The target was Immunity protein 22, from Bacillales.

Target sequence: MINELKQWAIKYDIEKISLASFWLSFNNYIEEDSSEFREVFGDDFDHAFLTVNMESVALFLDKWNETKDNELLSYGFDYVVSYIPIVYKTKKIGLYKLLFTLEGEVFDDFFILE

Starting binder sequence: QFDFEVTIELFDDELDLDDFTFDTTETPDGDSLIYVYYRGVLVAVLVIDEDGFAVVQITEDYRDRIDFVITR

Modelled complex:
């Protein structure tokens, strides 16, 4: 199953989508929360010290067994999460999570500062 | 170094983070196979490869009560 997930991630270009989504969210954060931004990154932010990479991708299976006979299935579904730790000046300061349907569509994200 | 950290997120105040235990083995292919228990009851299974690709399964009783974060 992991090899299928890796092929899926290549097919949908998950790394590119995840990094692009991170930068969009980061730029919006700078514009909307400038005082919080200065508290986290300081007065002299230099994006050259910011390191972000897609470090992991996880498939979350909602059903343990597809043969479960329940007309009202649990209200979960299978989904994929990509994880981008946010590192500034060698310190992990947060995490960006991007959530995908199995069809490769983004349906949620989380921008978390520690 | 490419070791991954698996962190439990709790969404249920009744759960005690200290009562979770991890039992990790390695498949012949070199993947990490992690069994997660709460007070001795299996609640999740994770498989993680060296490239950070994972498959996560959480039992029905815990699916809305816990989550996992996988990072380096």
């Amino acid at each position: 199953m992991i090899n299928e997930l890796k092929q899926w991630a290549i097919k949908y270009d998950i790394e590119k989508i995840s990094l692009a989504s991170f930068w969009l969210s980061f730029n919006n954060y700078i514009e909307e929360d400038s005082s919080e931004f200065r508290e986290v990154f300081g007065d002299d932010f230099d994006h050259a010290f910011l390191t972000v990479n897609m470090e992991s991708v996880a498939l979350f299976l909602d059903k343990w067994n597809e043969t479960k006979d329940n007309e009202l299935l649990s209200y979960g579904f299978d989904y994929v999460v990509s994880y981008i730790p946010i590192v500034y000046k060698t310190k992990k300061i947060g995490l960006y999570k991007l959530l995908f349907t199995l069809e490769g569509e983004v349906f949620d994200d989380f921008f978390i500062l520690e | 170094q490419f070791d991954f950290e698996v962190t439990i997120e709790l969404f249920d105040d009744e759960l005690d983070l200290d009562d979770f235990t991890f039992d990790t083995t390695e498949t012949p292919d070199g993947d990490s196979l992690i069994y997660v228990y709460y007070r001795g009851v299996l609640v999740a299974v994770l498989v993680i490869d060296e490239d950070g690709f994972a498959v996560v399964q959480i039992t029905e009783d815990y699916r809305d009560r816990i989550d996992f974060v996988i990072t380096r």

All structures and binding effects here were predicted from computer models of the interface, not measured.

## Mutant 1

With Phe53Glu + Gln57Glu + Ile70Leu, the binder ended up with far weaker predicted binding than the starting design, and could not be placed reliably. Its Phe53 had rested against target Leu5, Lys6, Ala9 and Val57, and its Gln57 against target Leu61 and Trp64. Charges on these largely nonpolar surfaces were plausibly costly. Binder Ile70 had bonded to target Ser56 through its backbone, which leucine could also do.

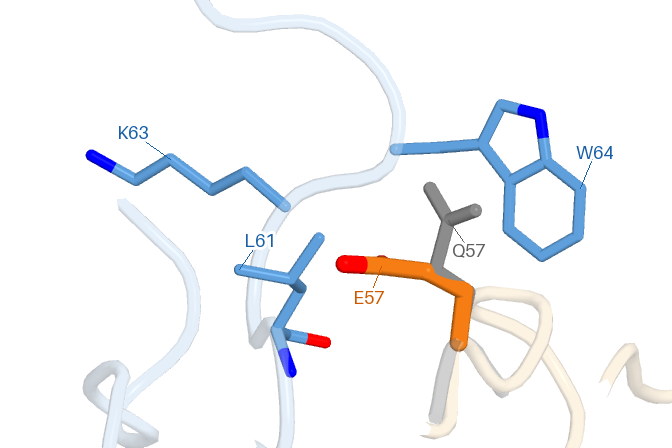
Gln57Glu laid onto the earlier pose near target Leu61, Lys63 and Trp64, with the old side chain gray, the new one orange and target residues blue. Throughout, dashed lines are the polar contacts of just the one model drawn; the text counts only contacts that most of the models share.

## Mutant 2

For Phe53Ile, the prediction was weaker binding. Isoleucine kept target Leu5, Lys6 and Val57, lost Ala9 and picked up Ile2. Being nonpolar was apparently not enough: a short, branched side chain may have filled this site less well than the ring.

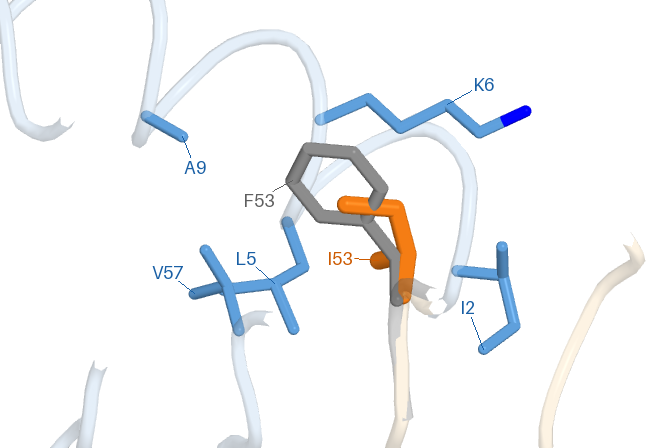
Phe53Ile beside target Ile2, Leu5, Lys6, Ala9 and Val57.

## Mutant 3

Once Gln57Leu + Glu60Ser + Phe68Tyr was in place, the binder was predicted to hold the target more loosely. Its Leu57 added target Lys63 to Leu61 and Trp64, position 60 stayed marginal, and Tyr68 kept the backbone hydrogen bond to target Tyr83. These contacts did not explain the decline.

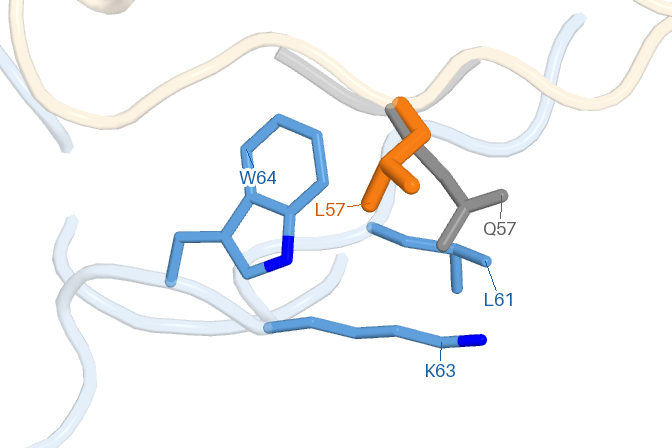
Gln57Leu beside target Leu61, Lys63 and Trp64.

## Mutant 4

As for Asp31Ile + Phe53Glu + Ile58Lys, predicted binding ended up far worse, with no dependable placement. Binder Asp31 and Ile58 had only grazed the target, whereas Phe53 had been well embedded. Phe53Glu, shared with mutant 1, was the natural suspect, though it was never tested alone.

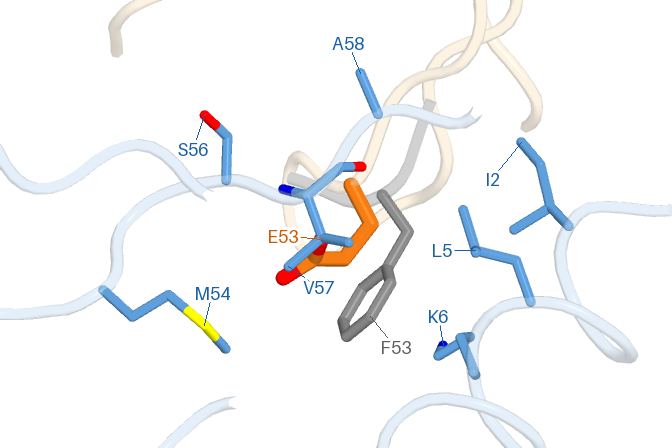
Phe53Glu laid onto the earlier pose near target Ile2, Leu5, Lys6 and Val57.

## Mutant 5

The prediction for Phe53Met was roughly unchanged binding, and phenylalanine stayed. Methionine retained target Leu5, Lys6 and Val57 without reaching Ala9. Neither an aromatic ring nor the Ala9 contact therefore seemed essential, and a flexible nonpolar chain probably fitted better than branched isoleucine.

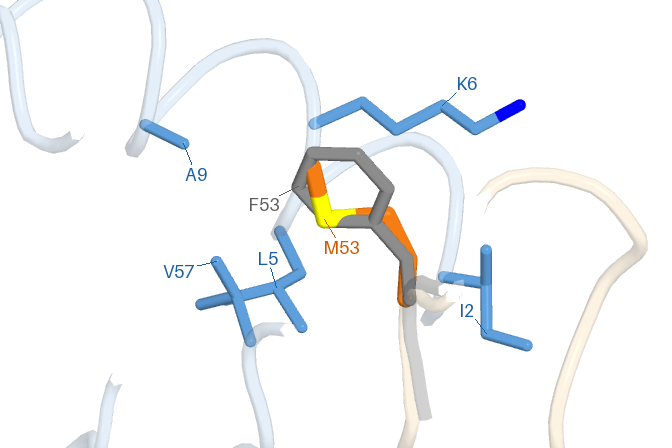
Phe53Met beside target Leu5, Lys6, Ala9 and Val57.

## Mutant 6

With Gln57Leu alone, the binder was predicted to bind more tightly, and this became the best design so far. Leucine lay against target Leu61 and Lys63, where glutamine had met Leu61 and Trp64. Binder Ile58 gained a backbone hydrogen bond to target Trp64, Glu60 settled against that tryptophan, and Phe11 reached target Leu73, although Arg72 lost its backbone bond to target Glu55.

Replacing a polar amide beside a leucine may have seated this end of the strand better. The result also suggested that the other swaps had caused mutant 3's decline.

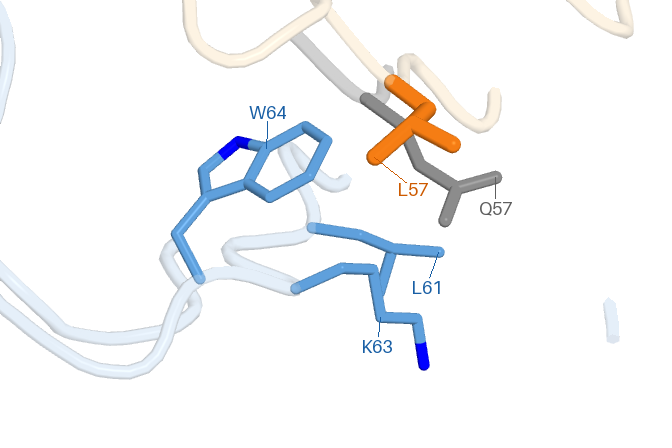
Gln57Leu beside target Leu61, Lys63 and Trp64.

## Mutant 7

With Val55Trp + Ile70Thr + Arg72Asn, the binder ended up far worse in predicted binding and had no trustworthy position. Its Val55 had nestled among target Met1, Leu59 and Leu61, where tryptophan may have been too large. The other swaps altered residues meeting target Ser56 and Glu55, and could also have contributed.

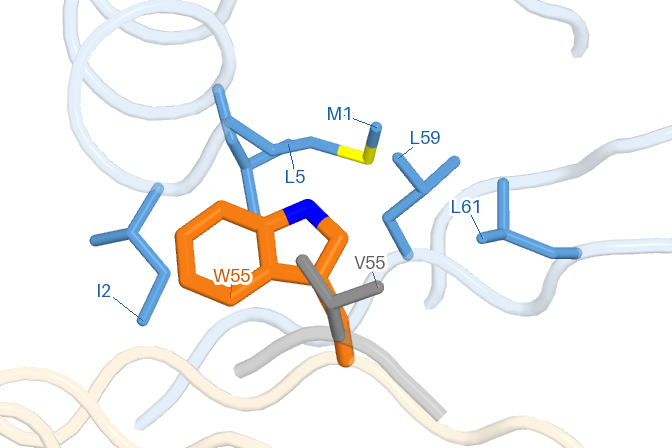
Val55Trp laid onto the earlier pose near target Met1, Leu59 and Leu61.

## Mutant 8

For Gly52Tyr + Glu60Met + Ile66Phe, predicted binding was greatly weakened. Binder Tyr52 kept the backbone bond to target Val57 and added contact with Ser56, while Met60 still met target Trp64. Binder Phe66 made no lasting contact, and Phe11 lost target Leu73. Replacing glycine may have strained the backbone, but the contacts did not clearly account for so large a drop.

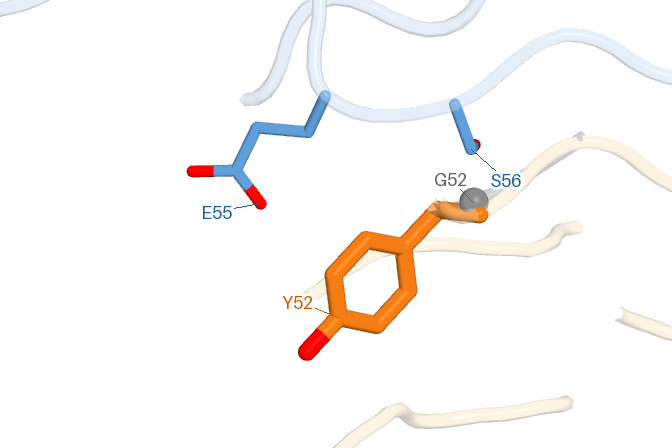
Gly52Tyr beside target Glu55 and Ser56.

## Mutant 9

Once Asp51Ala was introduced, the binder was expected to bind about as before, and the swap was not kept. Alanine gave up a salt bridge to target Lys6. Binder Asp49 also paired with that lysine, which may have made the loss affordable.

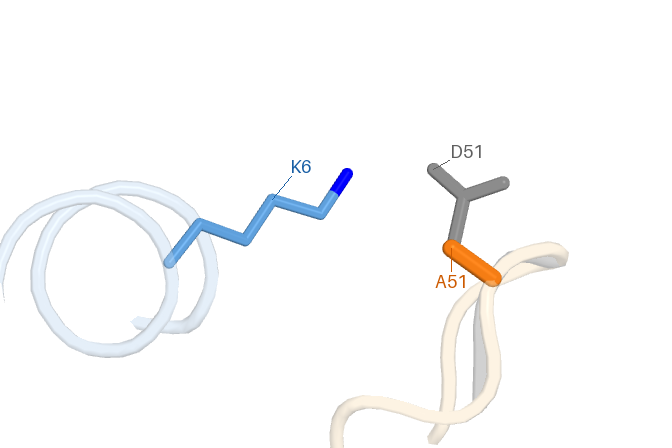
Asp51Ala beside target Lys6.

## Mutant 10

As for Glu60Lys + Asp64Asn + Asp67Ser, predicted binding ended up better, making this the best design so far. Binder Lys60 stayed against target Trp64 and formed a salt bridge with Glu66. Binder Asp64 had sat near the like-charged target Glu71, whereas Asn64 hydrogen-bonded to target Ser74. Binder Ser67 kept target Leu73 but gave up the salt bridge to Lys97. Less negative charge near an acidic target loop plausibly helped, though no single swap could be credited.

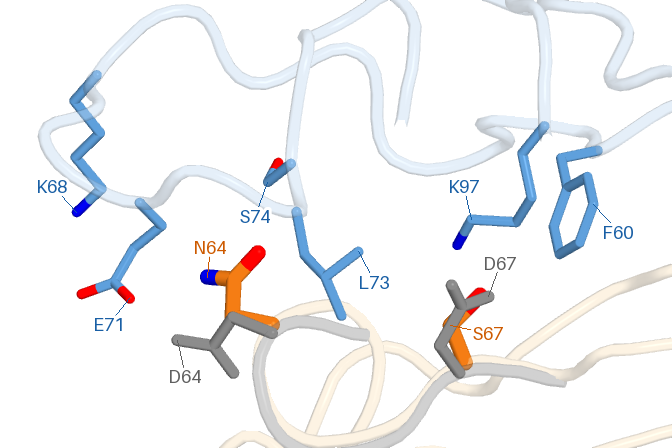
Asp64Asn and Asp67Ser near target Glu71, Leu73, Ser74 and Lys97.

## Mutant 11

The prediction for Phe4Tyr + Asp49Tyr + Ile58Tyr was much weaker binding, with no reliable arrangement of the complex. Binder Phe4 had been peripheral, but Asp49 had met target Ile2 and paired with Lys6, and Ile58 had lain against target Phe60. Losing the charge pair or crowding these sites could have been responsible.

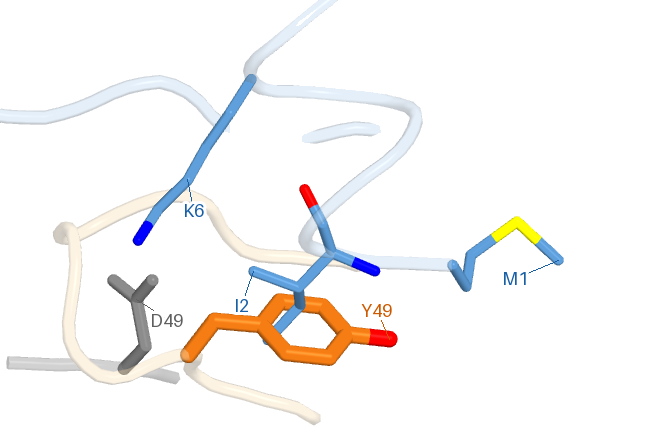
Asp49Tyr laid onto the earlier pose near target Met1, Ile2 and Lys6.

## Mutant 12

With Phe11Val + Gly52Asp + Leu57Ile in place, the modelled binder bound more loosely. Its smaller Val11 no longer reached target Leu73, and Ile57 touched target Leu61 instead of Lys63. Binder Asp52 kept the backbone bond to target Val57 and met Ser56. As in mutant 8, replacing Gly52 coincided with losing Phe11's contact, so their effects could not be separated.

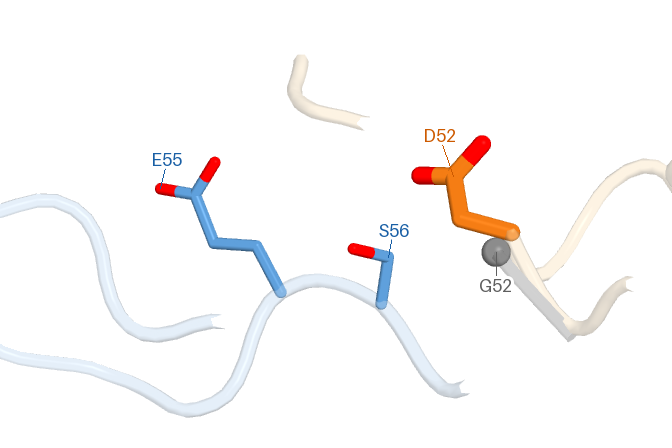
Gly52Asp beside target Glu55 and Ser56.

## Mutant 13

With Gln1Asn + Phe22Gln + Arg63Tyr, the binder ended up with better predicted binding and became the best design so far. Its positions 1 and 22 had no lasting target contact before or after. Its Tyr63, like the arginine, lay against target Trp64. An aromatic ring might suit that neighbor, but the contacts were unchanged and the swap was not tested alone.

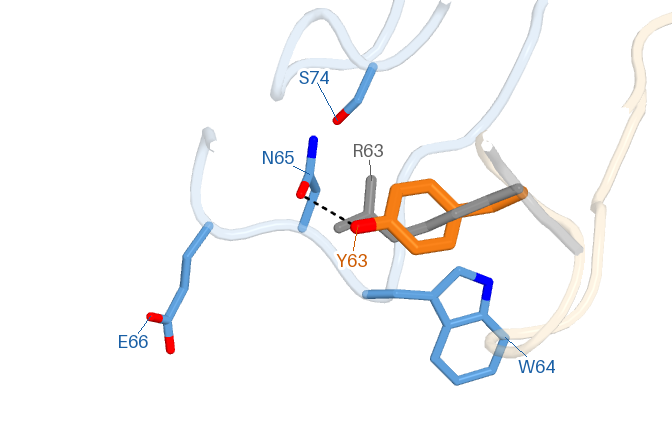
Arg63Tyr near target Trp64, Asn65, Glu66 and Ser74.

## Mutant 14

For Leu57Arg, predicted binding was essentially unchanged, and leucine stayed. Arginine touched target Leu61 rather than Lys63, and binder Arg72 lost the backbone bond to target Glu55 that it had regained. Position 57 apparently accepted a charged residue, perhaps because arginine's hydrocarbon stem could stand in for leucine.

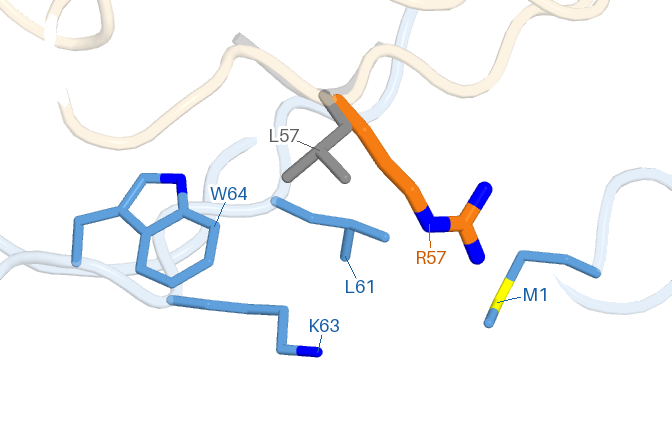
Leu57Arg near target Leu61, Lys63 and Trp64.

## Mutant 15

Once Asp51Glu was made, the binder was predicted to bind much as before, so aspartate remained. The longer acid preserved the salt bridge to target Lys6. Together with the alanine result, this suggested a tolerant position.

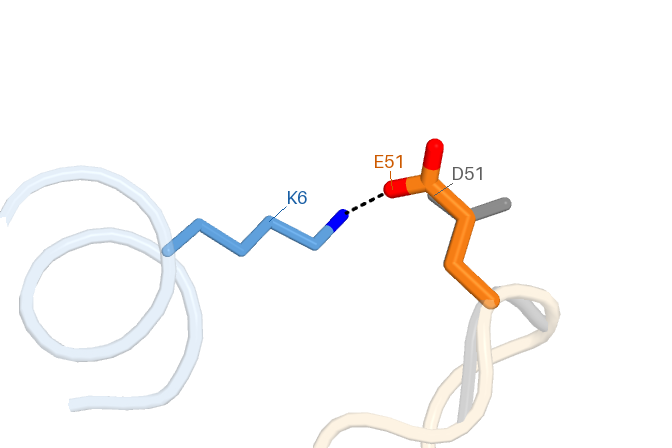
Asp51Glu beside target Lys6.

## Mutant 16

As for Lys60Arg + Ile66Glu + Arg72Leu, predicted binding ended up far worse. The binder shifted, and although its Arg60 still met target Trp64, its Ile58 and Tyr63 lost that residue. Its backbone bonds from Phe68 to target Tyr83 and from position 72 to target Glu55 also disappeared. Binder position 66 had no lasting target contact either way, so glutamate there might have disturbed the binder's own fold.

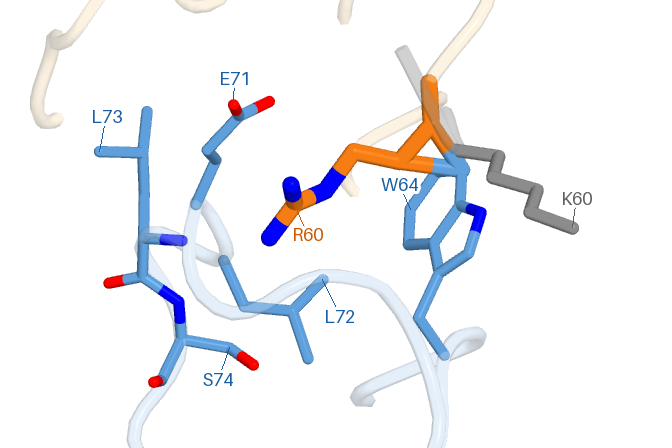
Lys60Arg near target Trp64, Glu71, Leu73 and Ser74.

## Mutant 17

The prediction for Lys60Glu was little change in binding, and lysine was retained. Both side chains rested against target Trp64. Reversing the charge mattered little, which hinted that mutant 10 had owed more to its other swaps.

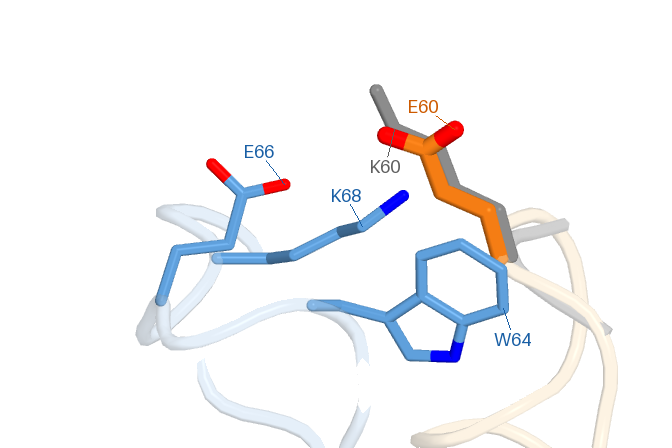
Lys60Glu near target Trp64, Glu66 and Lys68.

## Mutant 18

With Val56Asn + Lys60Asn + Val69Thr in place, the binder was predicted to bind far more loosely and could not be positioned with confidence. Its Val56 had made backbone bonds to target Leu59 and Leu61 while touching Phe60, and its Val69 had met target Tyr83 and Leu95. Polar replacements probably suited these surfaces poorly, and asparagine also favors strands less than valine does.

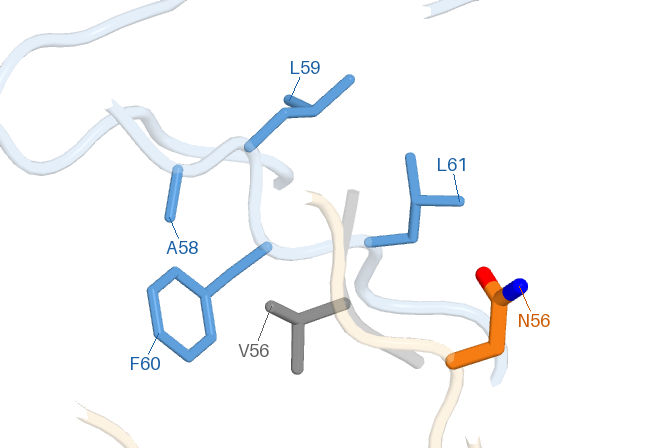
Val56Asn laid onto the earlier pose near target Ala58, Leu59, Phe60 and Leu61.

## Mutant 19

With Glu9Asp + Asp51Glu + Ile58His, the binder ended up far worse in predicted binding. Its Asp9 and Glu51 kept the salt bridges to target Lys97 and Lys6, and its Leu57 gained target Leu61. Binder His58 still touched target Phe60 but lost the backbone bond to Trp64. Since Asp51Glu alone had been neutral, suspicion fell on the other swaps, especially Ile58His.

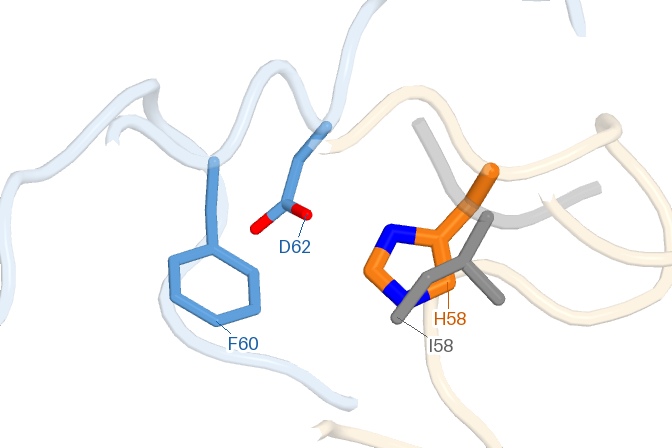
Ile58His beside target Phe60 and Asp62.

## What the predictions favored

The best design overall was mutant 13, carrying Gln1Asn + Phe22Gln + Gln57Leu + Glu60Lys + Arg63Tyr + Asp64Asn + Asp67Ser. It was predicted to bind far better than the starting design, with a confidently modelled interface.

Final binder sequence: NFDFEVTIELFDDELDLDDFTQDTTETPDGDSLIYVYYRGVLVAVLVIDEDGFAVVLITKDYYNRISFVITR

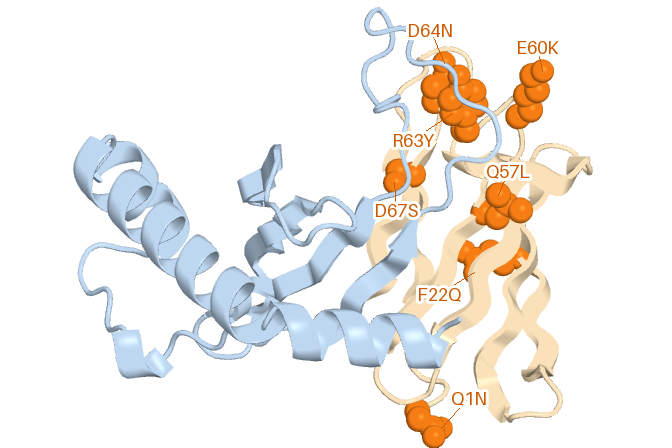
The whole final complex, with the target pale blue, the binder pale orange and side chains that differ from the start as orange spheres.

The predictions favored a binder strand pairing its backbone, through Gly52, Ala54 and Val56, with target Val57, Leu59 and Leu61. Along it, they favored phenylalanine or methionine at 53 against the target helix, and leucine or arginine over glutamine at 57. The best design kept compact nonpolar Val55, Val56 and Ile58 against target Met1, Leu59, Leu61 and Phe60. Binder residues 68 to 72 formed a second contact strip, with Val69 against target Tyr83 and Leu95.

Around this core, the favored design had Tyr63 beside target Trp64, Phe11 beside target Leu73, neutral residues at binder 64 and 67, and binder Glu9 and Asp49 facing target Lys97 and Lys6. Charge at binder 51 and 60 mattered little.

The clearest swap to avoid was isoleucine at binder 53. On the weaker evidence of combined swaps, the predictions also disfavored glutamate there, replacing Gly52, a bulky residue at 55, polar residues at 56 and 69, and replacing Ile58 or Ile66.